Side-chain replacements in a minibinder against a barstar domain

A tryptophan on a loop, near an aspartate on a helix, marked the binding site on a barstar (barnase inhibitor) domain-containing protein from Gammaproteobacteria. An 87-residue minibinder faced this site with its third and fourth helices. All structures here were computed, and each change in binding reflects how a prediction rated the variant's interface, with nothing measured.

Target sequence: MKVIIDWSEIQSPDDYFSQLLPQVGAPDWHGRNLNALADSLVTGGINKLEPPFCLINLQTGSVPPELQDFVTGLNEIYDEASSNGRKISVFSE

Starting binder: MKKEEAIKKALKIVDSAKPEDYKKLLKEIEKLEKEVGFGFGGDNMEGIFYLFKEGKISKEELRKLVVFFIERRFAFLERKRKKKLNQ

Co-folded model of the target and the binder:
């Protein structure tokens, strides 16, 4: 299963969640922030698509500079999930 | 605190809650999380409380979701505790 993120369409964290949450089948009440994402990906049991899956970042050269801390937080979450046996294979193109 | 006690306390909070008082509900649950020592679902739990405020889920659905969040978090932490003991 592949989750595809197109960074050329992302200007805010909310834009990221608008792409991510439908692809993982998140419920309507899923928070649109890193704390909520950590809960659904690391603790688990919330989204229809659970790890393992592949996450493919497209157009990473288009990531706005103001989102760099957000991207760092995303990667920390994906790494934490993998370290708990919930493998998320992250690729950048 | 044991999982069963946490659930009983959380359900008592939920049972006394009205949709118009969702900020109070949030504060009482946060107080319980502090007593327990960890959060049950953080910003995802805030999401279900907001749906309750909006009348989009019933109190019975809210009760089920609160129990789900607590059980899920206790199970996760128990798994991590066992993994730590095996190191």
């Amino acid at each position: 299963m592949k989750v595809i993120i197109d960074w050329s369409e992302i200007q805010s964290p909310d834009d990221y969640f608008s792409q991510l949450l439908p692809q993982v089948g998140a419920p309507d009440w899923h928070g649109r922030n890193l704390n909520a994402l950590a809960d659904s990906l690391v603790t688990g049991g919330i989204n229809k698509l659970e790890p393992p899956f592949c996450l493919i970042n497209l157009q990473t050269g288009s990531v706005p500079p103001e989102l760099q801390d957000f991207v760092t937080g995303l990667n920390e979450i994906y790494d934490e999930a993998s370290s708990n046996g919930r493998k998320i294979s992250v690729f950048s193109e | 605190m044991k999982k069963e006690e946490a659930i009983k306390k959380a359900l008592k909070i939920v049972d006394s809650a009205k949709p118009e008082d969702y900020k109070k509900l949030l504060k009482e649950i946060e107080k319980l999380e502090k007593e327990v020592g960890f959060g049950f679902g953080g910003d995802n739990m805030e999401g279900i409380f907001y749906l309750f405020k909006e009348g989009k889920i019933s109190k019975e659905e809210l009760r089920k979701l609160v129990v789900f969040f607590i059980e899920r978090r206790f199970a996760f932490l128990e798994r991590k505790r066992k993994k730590k003991l095996n190191q």

Each trial was made from, and compared with, the best design so far, called the parent. Replacements always refer to the binder.

1. Phe69→Leu with Arg72→His scored far below the parent, and the complex could not be reliably modelled. In helix 4, Phe69 had rested against the target's Trp29 and Ile46. Arg72 had formed a salt bridge with target Asp39 and hydrogen-bonded to the backbone of target Gly44. Histidine is shorter and usually neutral, so it probably could not do that job, though the smaller leucine may share the blame.

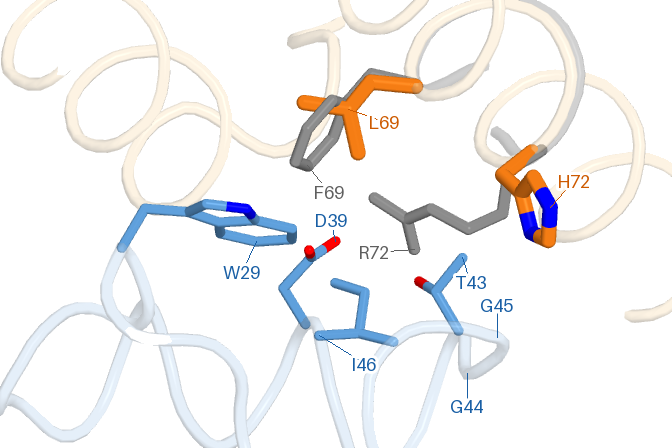
Arg72→His and Phe69→Leu overlaid on the parent's pose near target Trp29, Asp39 and Ile46, with old side chains gray, new ones orange and target residues blue. The close-ups each come from a single predicted structure, whose polar contacts are dashed; the discussion ignores those that don't recur across predictions.

2. Gly41→Asn with Phe76→Tyr was predicted to diminish binding and left the binder's placement uncertain. Gly41, in a loop, had only grazed target Asp39, while Phe76 in helix 4 had lain against the target's Val42, Thr43 and Asn84. Either a stiffer loop or a hydroxyl in that largely nonpolar contact could have been responsible.

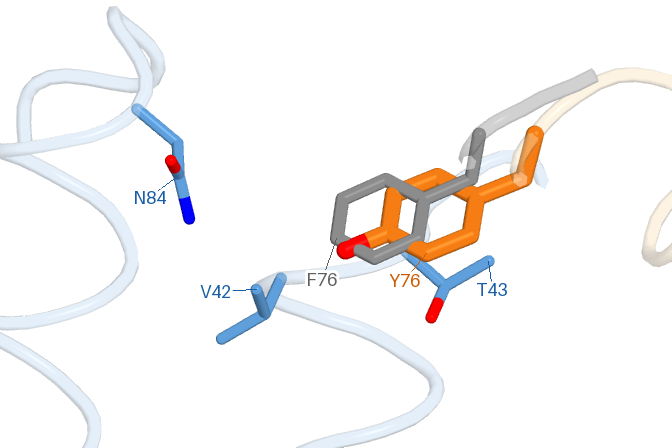
Phe76→Tyr beside target Val42, Thr43 and Asn84.

3. Lys9→Arg scored about level with the parent. This helix 1 position made no lasting contact with the target in either form, and its positive charge was preserved. The binder's Lys83 lost its hydrogen bond to the backbone of target Ser83, at no evident cost.

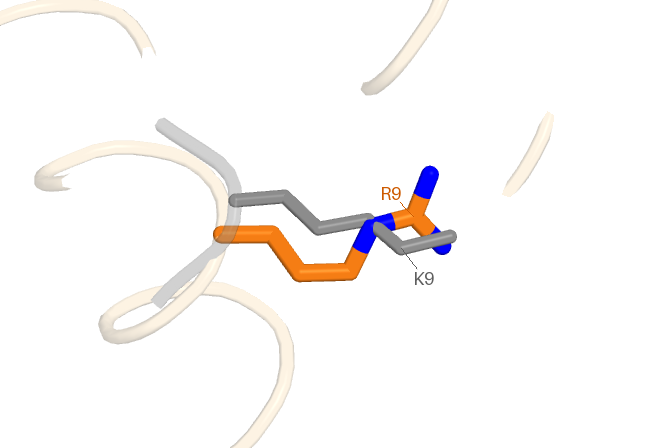
Lys9→Arg, with no target residue near enough to draw.

4. Arg72→Phe was predicted to diminish binding sharply, and no dependable complex emerged. Made alone, this replacement showed that the arginine mattered. A phenyl ring might cover the target's Thr43 and Ile46, as arginine had, but it can neither pair with Asp39 nor donate a hydrogen bond to the target backbone.

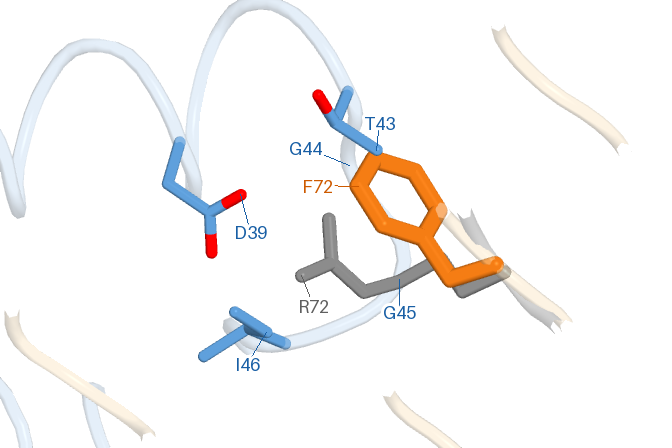
Arg72→Phe overlaid on the parent's pose near target Asp39, Thr43, Gly44 and Ile46.

5. Ile48→Trp scored below the parent. Both side chains packed against target Trp29 from helix 3, and the variant added contacts from the binder's Leu65 to Trp29 and from its Asp43 to target Ala36. The contacts did not explain the decline, though the indole may have been too bulky here.

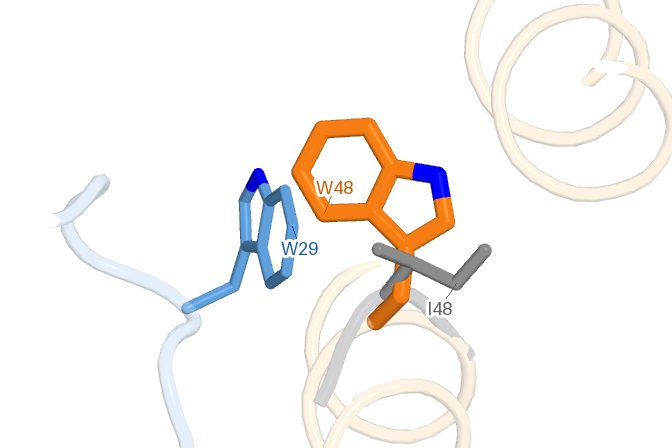
Ile48→Trp beside target Trp29.

6. With Gly41→Ser and Asn44→Asp, the design fell far below the parent and had no trustworthy placement. Asn44, in helix 3, had nestled among the target's Trp29, His30, Ala36 and Ile46, hydrogen-bonding to Asp39 and to the backbone of Gly31 and Ala36. Aspartate has a similar shape but lacks the amide's donor group, and would likely repel Asp39. The serine's share could not be separated.

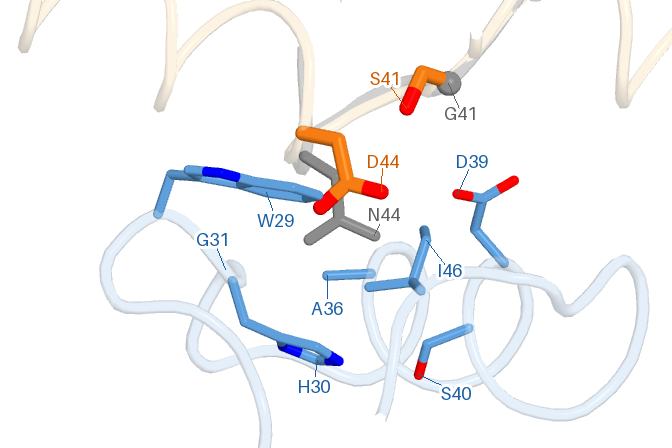
Asn44→Asp and Gly41→Ser overlaid on the parent's pose near target Trp29, Gly31, Ala36 and Asp39.

7. Leu51→Phe was predicted to boost binding and was carried forward. From helix 3, leucine had touched only target Trp29, whereas phenylalanine also reached the neighbouring Asp28. The broader ring probably covered more of this loop. Bulk near Trp29 was therefore a matter of position, since enlarging residue 48 had not helped.

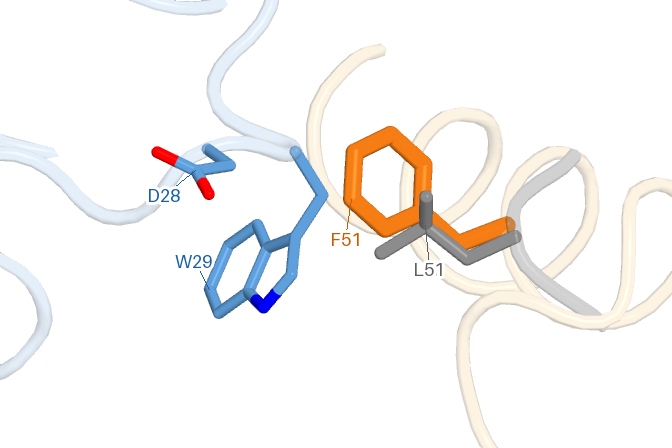
Leu51→Phe beside target Asp28 and Trp29.

8. Arg73→His scored above the parent and took its place. In helix 4, the arginine had hydrogen-bonded to target Thr43, while the histidine packed against Thr43 and hydrogen-bonded to Asp39. The binder's Arg72 also gained a bond to the Asp39 backbone. The compact ring seemed to complete a polar network around the aspartate, outweighing the binder's loss of contact between Asn44 and target Ile46.

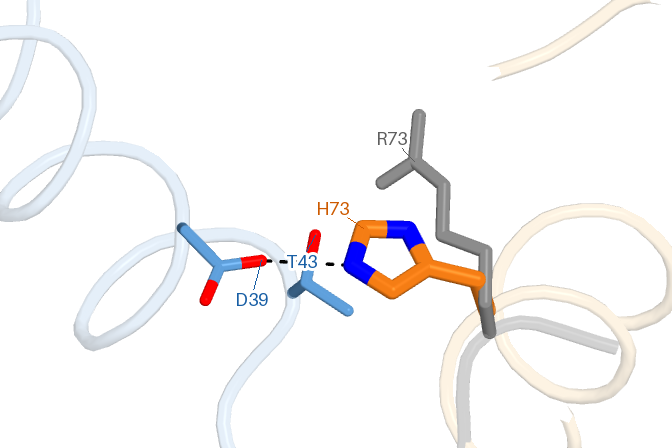
Arg73→His beside target Asp39 and Thr43.

9. Asn44→Ile with Gly47→Val brought a steep drop in predicted binding, and the binder could not be placed with confidence. Isoleucine's side chain cannot reproduce the hydrogen bonds to the target's Gly31, Ala36 and Asp39. Gly47 in helix 3 had just brushed target Trp29, so a branched valine there may also have caused crowding.

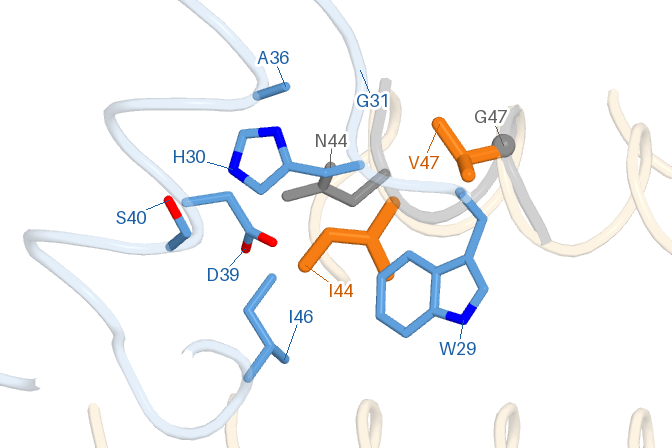
Asn44→Ile and Gly47→Val overlaid on the parent's pose near target Trp29, Gly31, Ala36 and Asp39.

10. Asn44→Lys scored far below the parent, with no reliable binding geometry. A positive charge might seem a natural partner for target Asp39. Lysine is long and flexible, however, and probably could not fit where the short amide had linked that aspartate to the target backbone.

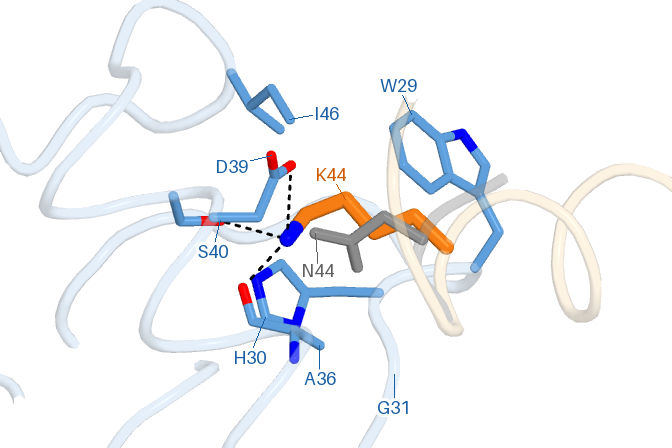
Asn44→Lys among target Trp29, Gly31, Ala36 and Asp39.

11. Asn44→Gln was predicted to diminish binding. Glutamine kept the bonds to the backbone of target Gly31 and Ala36 and added one to His30, but it lost the hydrogen bond to Asp39 and the packing against Trp29. The extra methylene apparently moved the amide out of register.

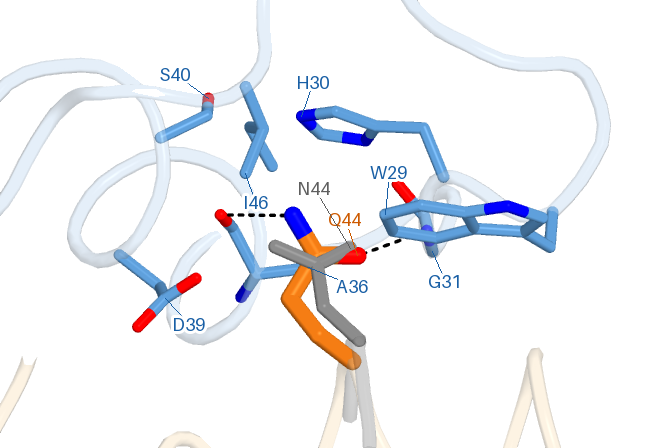
Asn44→Gln among target His30, Gly31, Ala36 and Asp39.

12. Ile29→Phe with Met45→Leu scored above the parent, and both were kept. Neither position, in helices 2 and 3 respectively, touched the target consistently before or after. Elsewhere, the binder's Asp43 shifted its side-chain hydrogen bond from target Asn33 to Asn35, and its Phe69 gained contact with target Ile46. Altered packing within the binder may have adjusted the interface, but neither replacement could be credited individually.

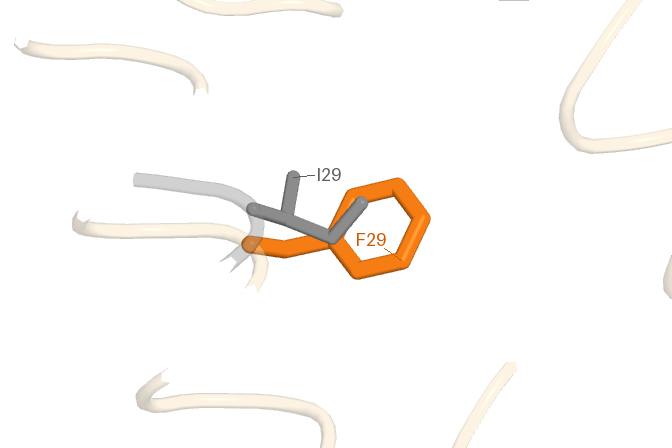
The binder's Ile29→Phe, with no target residue near enough to draw.

13. Asn44→His scored far below the parent. Histidine retained the hydrogen bonds to the target's Gly31, Ala36 and Asp39, and added packing against Asp39 and Ile46. However, the binder's His73 lost its bond to Asp39, and Arg72 lost its bond to that residue's backbone. The larger ring probably disturbed the surrounding network, showing why a replacement's own contacts can mislead.

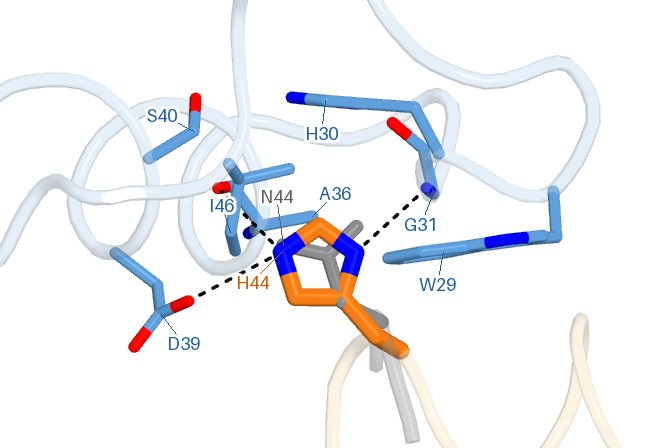
Asn44→His among target Trp29, Ala36, Asp39 and Ile46.

14. Phe68→Met with Leu77→Glu, both in helix 4, was predicted to boost binding and gave the next parent. Phe68 had packed against the target's Gly45 and Ile46, whereas methionine only skimmed Gly45. Position 77 stayed clear of the target in both forms. The binder's Asp43 returned to target Asn33, and its Phe69 left target Ile46. These contacts offered no clear reason for the gain, and neither replacement was tested alone.

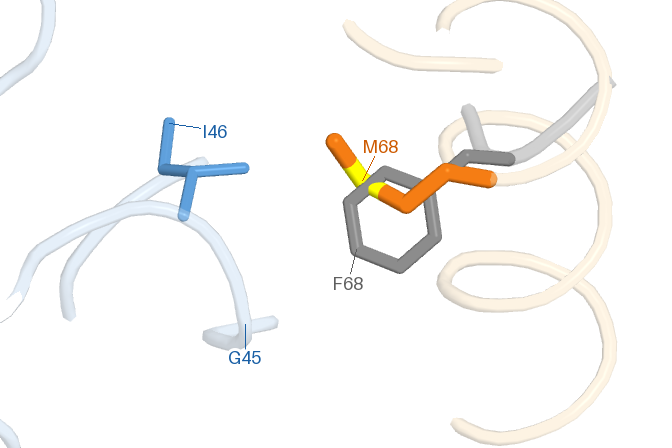
Phe68→Met beside target Gly45 and Ile46.

15. Lys83→Arg left predicted binding essentially unchanged, so the parent stayed. Near the end of helix 4, lysine had hydrogen-bonded to the backbone of target Ser83. Arginine instead lay against target Asn84, bonding to its side chain and backbone. Such peripheral bonds probably contribute little, as trial 3 also suggested.

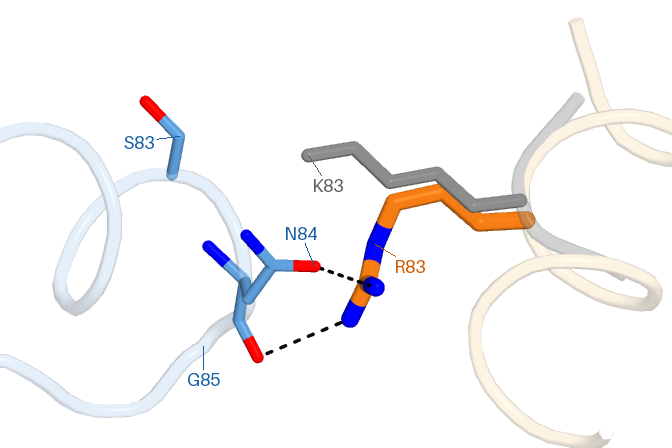
Lys83→Arg beside target Ser83 and Asn84.

16. Phe51→Trp with Arg72→Val scored far below the parent and yielded no convincing complex. Valine could supply neither the salt bridge to target Asp39 nor the bonds to the backbone of target Asp39 and Gly44. Given trial 4, that loss was the likelier cause. Whether tryptophan could cover the target's Asp28 and Trp29 as Phe51 had remained unknown.

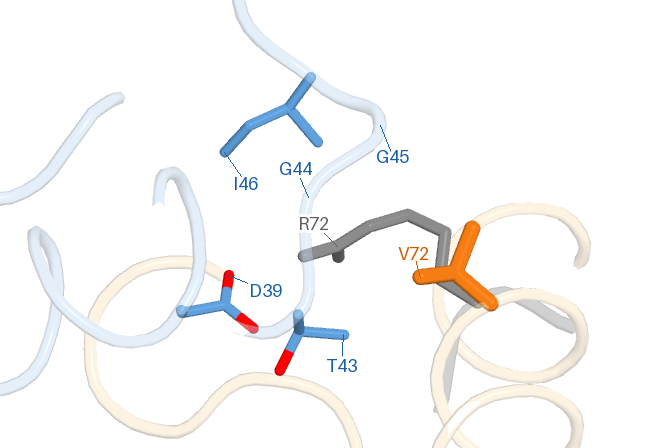
Arg72→Val overlaid on the parent's pose near target Asp39, Thr43, Gly44 and Ile46.

The best design came from trial 14 and carried Ile29→Phe, Met45→Leu, Leu51→Phe, Phe68→Met, Arg73→His and Leu77→Glu. It scored far above the starting binder, with a confidently predicted interface.

Final binder: MKKEEAIKKALKIVDSAKPEDYKKLLKEFEKLEKEVGFGFGGDNLEGIFYFFKEGKISKEELRKLVVMFIERHFAFEERKRKKKLNQ

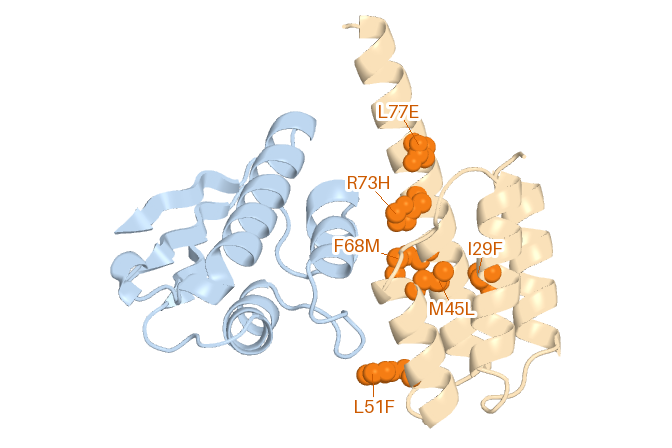
The whole final complex, with the target pale blue, the binder pale orange and side chains that differ from the start as orange spheres.

For this target, the predictions favored a closely fitted polar network around its Asp39. The binder supplied it with a short amide at position 44, a long, positively charged arginine at 72 and a compact histidine at 73. Beside this network, target Trp29 was best covered by hydrophobic side chains: Ile48, Phe51, Leu65 and Phe69, with the ring at 51 preferred over leucine. The binder's Phe76 covered the target's Val42 and Thr43, although its importance was never isolated, while position 83 accepted either lysine or arginine.

The predictions argued against replacing the binder's Asn44, even with glutamine, against removing Arg72, and against tryptophan at 48. Replacing Gly41 or Gly47 was tried only alongside other changes and remained suspect. Above all, they favored added contact only where it left the hydrogen bonds around target Asp39 intact.